# Changing a minibinder against acyl-CoA thioester hydrolase

The target is acyl-CoA thioester hydrolase from Pseudomonadota.

Target sequence: MIYSYETRIYYQDTDAGGIVYHANYLAIAERARTEALREMGAPHAEMVAEYGVMFVVHRVNLHYQRPARIDEVVRVETEFVEIGGASVTLRQKFFRDSDSLAVLDLGLGCARVSDGRATRIPRDWARRLKV

Starting binder: MSKLSVSVEEKGKYIEVILQAENQHTILLPKGGYEKVRISDFEVEVRDLNDGKEALVNIIRLN

Predicted starting complex, target first:
């Protein structure tokens, strides 16, 4: 299943310390996968509130191909590639119309909010991710 | 992960890569270049592809 998220690039989405107007693909990706989890019926905030655990990014591979700049519209396609007992592997692809802008491969772990220690994905949530 | 922001822009003879975590780190990567750096809790590898037109960025959280 591929989930789609679309956003316009605003000033706050860029690394705009006064010099560079490239979109921050990692921040946009985070929003996209948060919405994907919501669409799957596995909203991240509810998992955190109910079980005290959260997904954390521990590995990123970003193939940057073209910039996205302020006021452009970017579509992110999110695919959950593999769901393990305590891990999630995702691929997120960034487009402007038909142009590929970036490809992002992510490794997520599951950790306890209280102490940051690795833990298993709650069984109820794991079921929701495996459609 | 601790917030790590990555920005990449072609600047003629090099790729400018700006990494922002607790502090900002800027890499000026020549065409065909490669660099590995530690910034905050991350190890970051950056490689120029396609003669400065593209980049591969690999990030691993070190804890």
């Amino acid at each position: 299943m591929i989930y789609s998220y679309e956003t316009r690039i605003y000033y706050q989405d860029t690394d705009a310390g006064g010099i560079v107007y490239h979109a921050n693909y990692l921040a946009i990706a985070e929003r996209a996968r948060t919405e994907a989890l919501r669409e799957m019926g596995a909203p991240h905030a509810e998992m955190v509130a109910e079980y005290g655990v959260m997904f954390v990014v521990h590995r990123v591979n970003l193939h940057y191909q073209r910039p996205a700049r302020i006021d452009e519209v970017v579509r992110v396609e999110t695919e959950f590639v593999e769901i393990g007992g305590a891990s999630v592997t995702l691929r997120q692809k960034f487009f402007r119309d038909s142009d590929s802008l970036a490809v992002l491969d992510l490794g997520l772990g599951c950790a306890r909010v209280s102490d940051g220690r690795a833990t298993r994905i709650p069984r109820d949530w794991a079921r929701r991710l495996k459609v | 992960m601790s917030k790590l922001s990555v920005s990449v822009e072609e600047k003629g003879k090099y790729i400018e890569v700006i990494l922002q975590a607790e502090n900002q780190h800027t890499i000026l990567l020549p065409k065909g270049g490669y660099e590995k750096v530690r910034i905050s809790d991350f190890e970051v590898e950056v490689r120029d592809l396609n003669d400065g037109k593209e980049a591969l960025v690999n990030i691993i959280r070190l804890n």

All structures and outcomes here are computed predictions, with no experiment to confirm them.

## E to G at position 54 and N to L at position 58

Binder loop residue E54 hydrogen-bonds to target H63 and rests against Q65, while binder N58 grazes target V60 and N61. Once both changes are introduced, the design becomes a much weaker binder in the prediction. The mutant has no reliable placement, and neither change can be blamed alone. The starting design remains the parent, the best design so far.

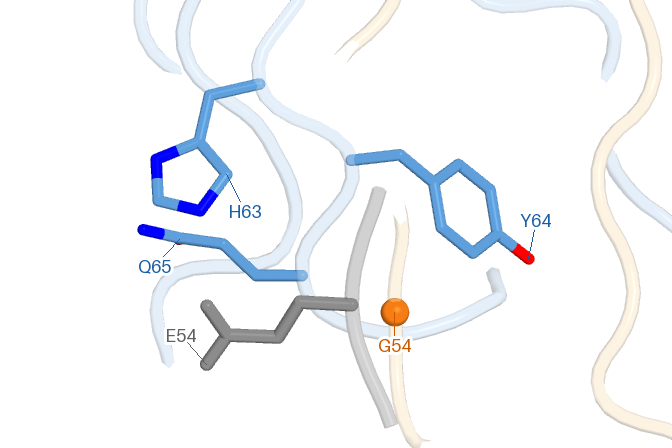
E to G at position 54, overlaid on the parent's pose, with the old side chain gray, the new residue orange and target H63, Y64 and Q65 blue. Each close-up shows one of several predicted models, with close polar atoms joined by dashes; the description keeps to bonds found in a majority of the models.

## E to Y at position 54

Here only E54, the partner of target H63 and Q65, changes. Once the change is made, the modelled interaction is severely undermined. No dependable pose emerges, so a bulky, neutral ring apparently cannot stand in for the carboxylate.

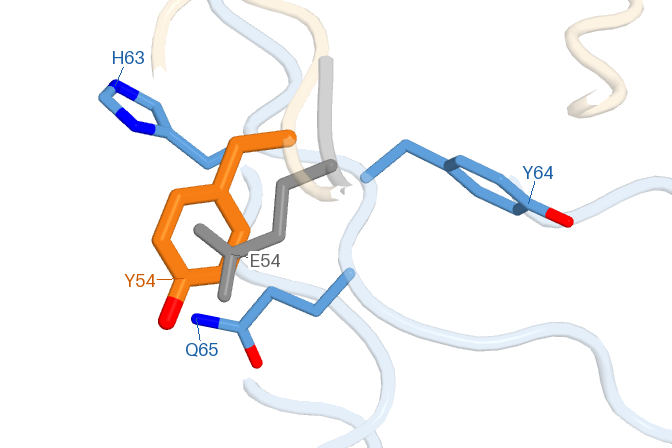
E to Y at position 54, beside target H63, Y64 and Q65.

## I to E at position 60

I60, on the binder's sixth strand, only brushes target H58. Were the binder to take on glutamate here, the expected result would be essentially unchanged binding. E60 is just as peripheral, which may explain the tolerance. The parent keeps I60.

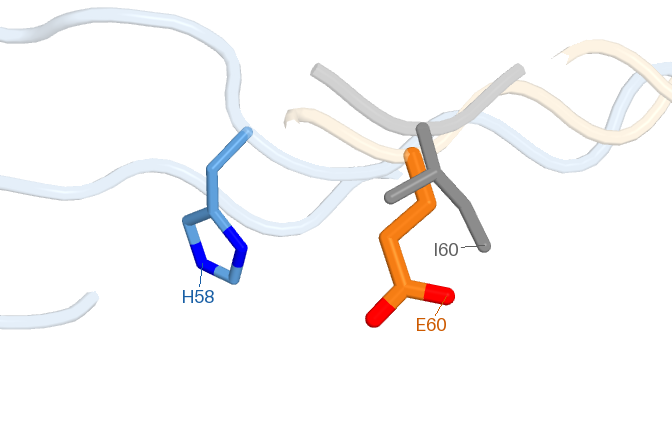
I to E at position 60, near target H58.

## M to Q at position 1

The binder's terminal M1 scarcely reaches target V56. After this change, predicted affinity is about level with the parent's. Q1 makes no lasting contact, and there is probably little to lose here. The change is not kept.

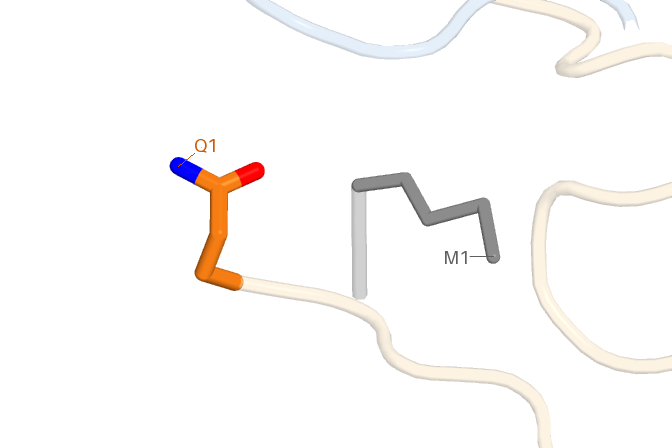
M to Q at position 1, with the parent overlaid on the new pose and no target residue close enough to draw.

## E to H at position 54

Histidine replaces the binder glutamate that bonds to target H63. With this change tried, binding drops steeply, per the model. The mutant cannot be placed with confidence, suggesting that hydrogen-bonding ability alone is insufficient.

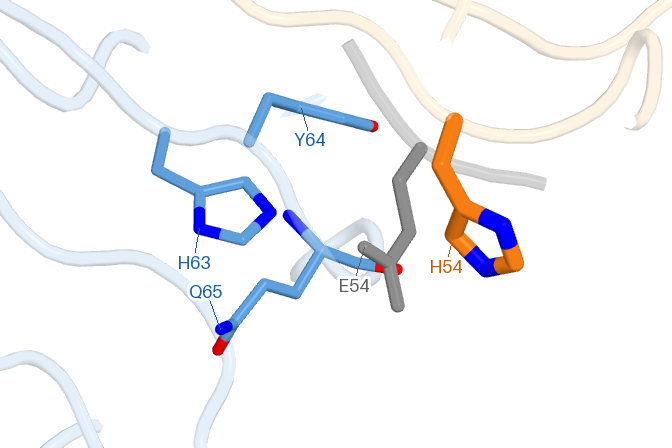
E to H at position 54, overlaid on the parent's pose beside target H63, Y64 and Q65.

## E to K at position 54

Lysine reverses the binder's charge next to target H63 and Q65. Once it is introduced, the mutant is predicted to become a far weaker binder. Its pose is also uncertain. Glycine, tyrosine, histidine and lysine all lack a carboxylate, which likely suits the hydrogen-bond donor of target H63. E54 stays.

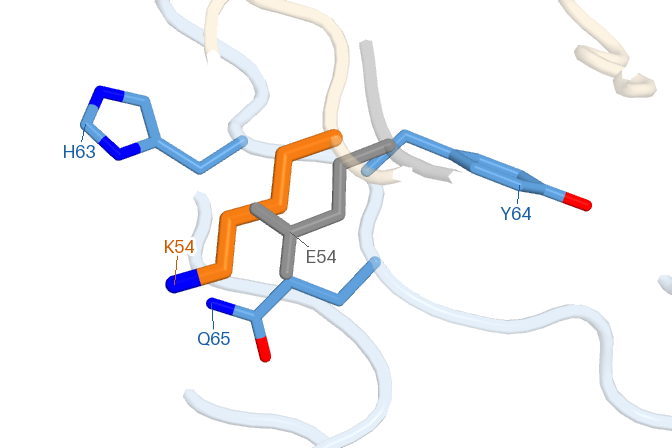
E to K at position 54, beside target H63, Y64 and Q65.

## I to D at position 59 and R to H at position 61

Binder I59 and R61 pair backbone to backbone with target V60 and H58, respectively, and lie against them. Once both changes are made, the computed interaction is badly undermined. No convincing pose remains, and the parent stands. Burying aspartate beside a nonpolar valine is plausibly costly, though the histidine may contribute.

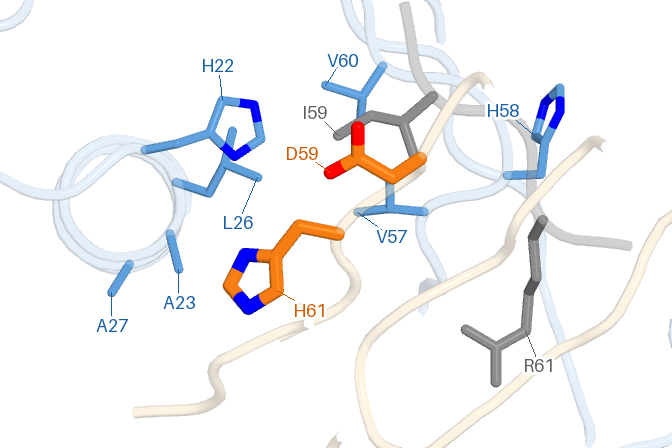
I to D at position 59 and R to H at position 61, with target residues including L26, H58 and V60.

## V to L at position 6

V6, on the binder's first strand, skims target N24 and L26. Were the binder to take on leucine, the predicted result would be improved binding. L6 nestles against target L26 and L62, so its extra reach probably fills a hydrophobic patch.

The pose also shifts: binder L4 meets target L26, binder E9 trades its hydrogen bond to target H22 for contact with Y21, and binder L49 eases away from target H63. This mutant becomes the parent.

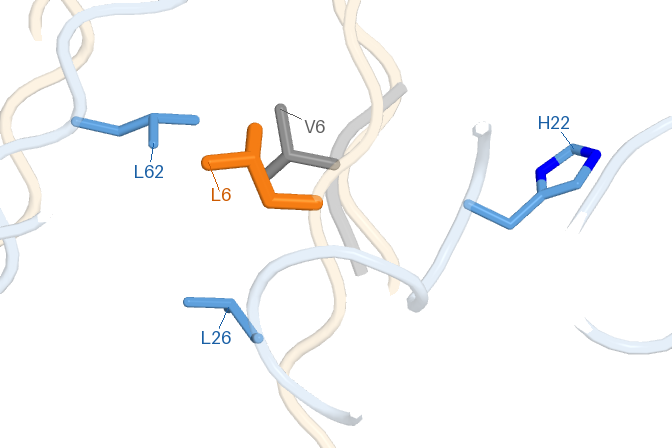
V to L at position 6, with target H22, L26 and L62.

## V to I at position 8

Binder V8 lies against the ring of target Y64. After this change, the mutant shows rough parity with the parent in computed affinity. I8 keeps that contact, while binder E9 loses target Y21. Valine seems large enough already and is retained.

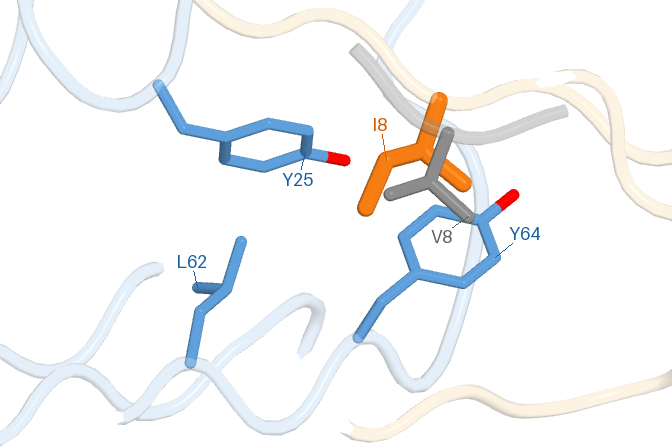
V to I at position 8, with target Y25, L62 and Y64.

## E to P at position 9

E9, on the binder's first strand, leans on target Y21. With proline tried here, modelled binding drops. P9 has no stable contact, and the pose moves. The lost packing or proline's constrained backbone could be responsible, and E9 stays.

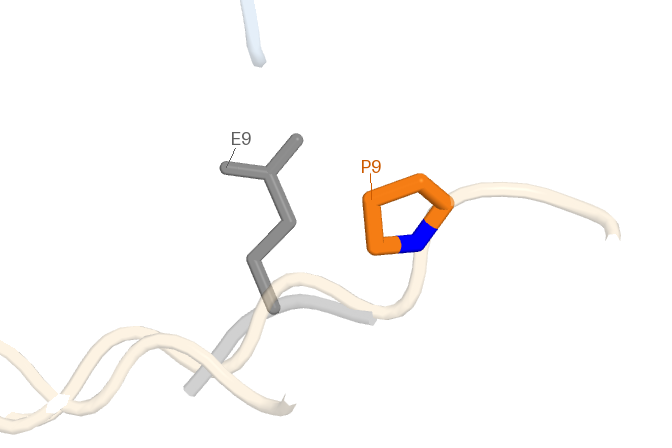
E to P at position 9, with the parent overlaid on the new pose and no target residue within drawing range.

## A to V at position 55

Binder A55 pairs its backbone with that of target Y64. Once valine is introduced, the binder is predicted to become neither tighter nor weaker. V55 keeps the pairing and adds packing against that tyrosine, showing that an extra contact need not help. The parent is unchanged.

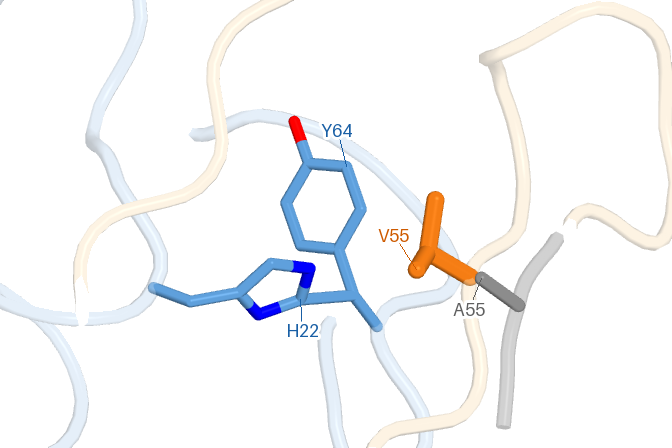
A to V at position 55, with target H22 and Y64.

## E to P at position 10

E10, on the binder's first strand, has no consistent target partner. Once this change is made, the predicted interaction is strengthened. P10 settles against target loop residue P67, probably a good match between compact nonpolar rings. This mutant, carrying L6 and P10, becomes the parent.

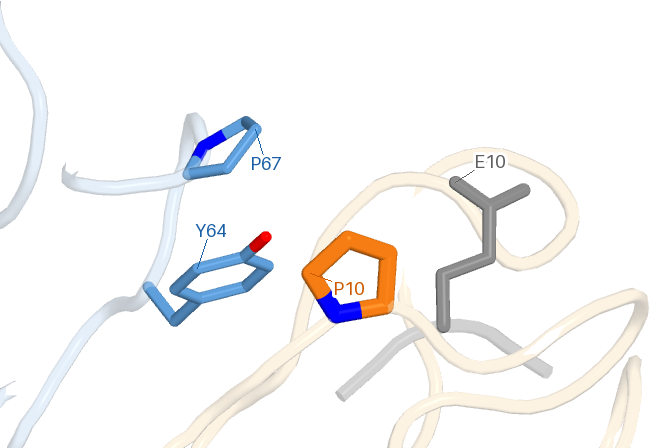
E to P at position 10, with target Y64 and P67.

## I to V at position 59

Binder I59 meets target V60 through both backbone pairing and packing. Were the binder to take on the smaller valine, the expected result would be a large loss of binding. V59 keeps both interactions, and binder E9 even regains its hydrogen bond to target H22, so the contacts do not explain the loss. The missing carbon may leave a cavity. I59 stays.

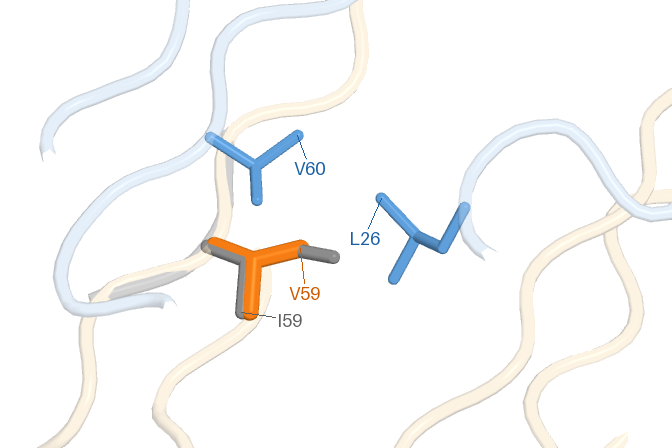
I to V at position 59, with target L26 and V60.

## R to L at position 61

Binder R61 pairs with and rests on target H58, and also hydrogen-bonds to the backbone of target V57. After this change, the mutant shows a predicted loss in affinity relative to the parent. L61 preserves the H58 contacts but has no side-chain donor for V57, the likely cost. R61 is retained.

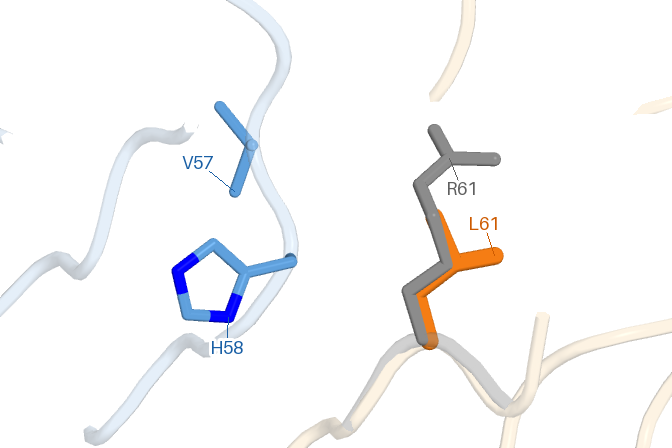
R to L at position 61, with target V57 and H58.

## S to I at position 5

Binder S5 makes only glancing contact with target N24 and L26. With isoleucine tried, binding drops, per the model. I5 presses against target N24, whose polar amide may be a poor neighbour for a hydrocarbon side chain. The change is discarded.

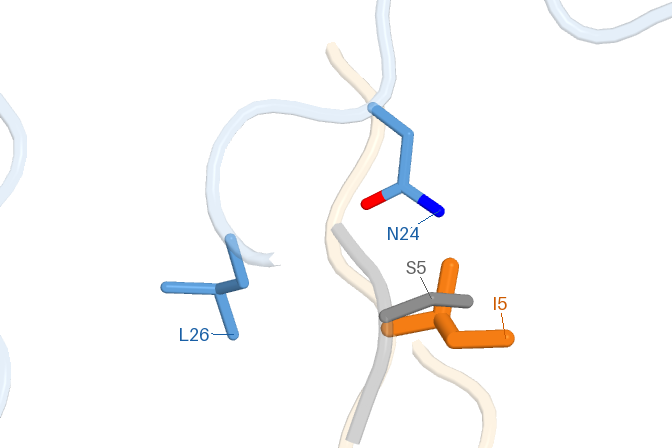
S to I at position 5, with target N24 and L26.

## P to I at position 10 and V to I at position 57

Binder P10 touches target P67, and binder V57 pairs with the backbone of target L62. Once both isoleucines are introduced, the design becomes a far weaker binder in the model.

I10 contacts target Y64 instead, I57 adds packing on target L62, and binder L49 returns to target H63. However, binder L6 loses a backbone bond to target Y25, and binder V8 and I15 lose packing on target Y25 and Y64, respectively. Added bulk at either site may unsettle these neighbours. The parent stands.

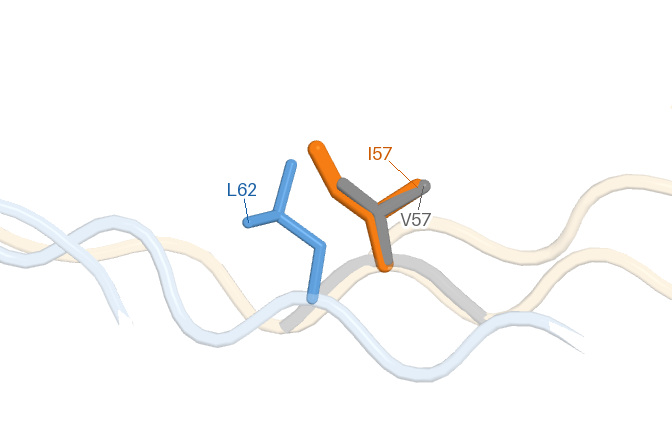
V to I at position 57, beside target L62.

## L to A at position 49 and L to E at position 56

Binder loop residue L49 hardly reaches target H63, while binder strand residue L56 sits against it. Once both changes are made, the modelled interaction is strengthened. A49 remains marginal, but E56 hydrogen-bonds to target N61, and both E56 and binder N58 now pack against it. A polar partner likely suits that asparagine, although neither change is tested alone. Both pass into the new parent.

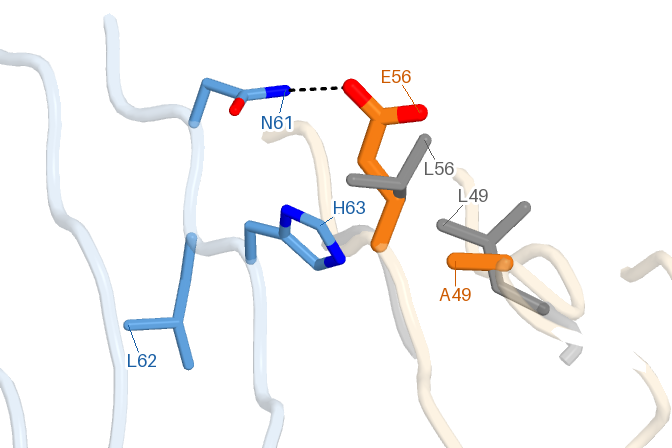
L to E at position 56 and L to A at position 49, with target N61, L62 and H63.

## P to D at position 10 and N to T at position 58

Binder P10 rests on target P67, while binder N58 bonds to and packs against target N61. After these changes, predicted affinity falls far below the parent's.

D10 finds no steady partner, and T58 keeps only the hydrogen bond. Binder V8 and I15 lose target Y25 and Y64, respectively, and binder R61 loses its bond to target V57. Both mutants that replace P10 lose the same tyrosine packing, hinting that proline steadies this region, but each carries another change. The parent is kept.

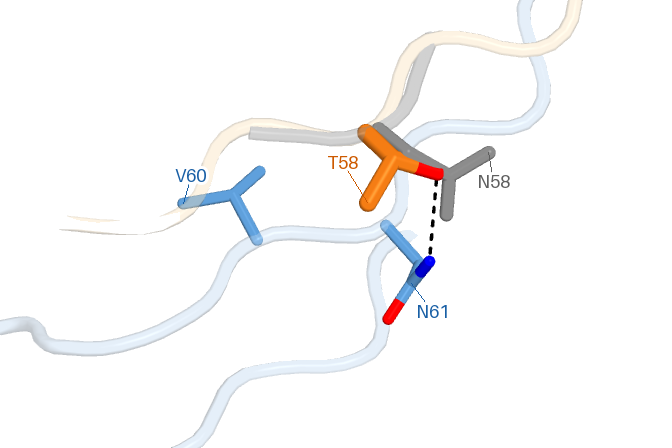
N to T at position 58, with target V60 and N61.

## The resulting design

The best design combines V to L at position 6, E to P at position 10, L to A at position 49 and L to E at position 56. It is predicted to bind far better than the start, with a confidently modelled interface.

Final binder: MSKLSLSVEPKGKYIEVILQAENQHTILLPKGGYEKVRISDFEVEVRDANDGKEAEVNIIRLN

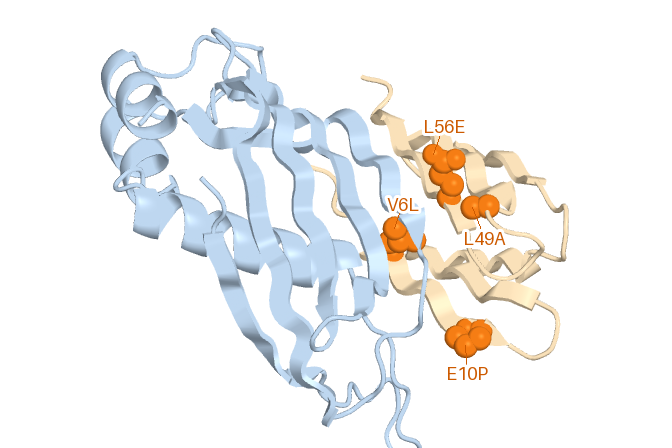
The whole final complex, with the target pale blue, the binder pale orange and side chains that differ from the start as orange spheres.

## What this target wants from a binder

The predictions favor a binder strand that pairs with the target's own: binder A55, V57, I59 and R61 make backbone bonds to target Y64, L62, V60 and H58, respectively. They prefer isoleucine's full bulk at binder position 59 and arginine at 61. Polar binder residues meet the target strand's polar side chains, with E54 at target H63, and E56 and N58 at target N61, although the evidence for E56 and N58 comes from paired changes.

On the binder's first strand, the predictions favor nonpolar packing: leucine at 6 against target L26 and L62, valine or isoleucine at 8 against target Y64, and proline at 10 against target P67.

They argue against replacing binder E54, shortening I59, removing R61's side-chain donors, or placing proline at 9 or isoleucine at 5. Replacing P10 also looks risky, while the changes tried at binder positions 1, 55 and 60 make little predicted difference.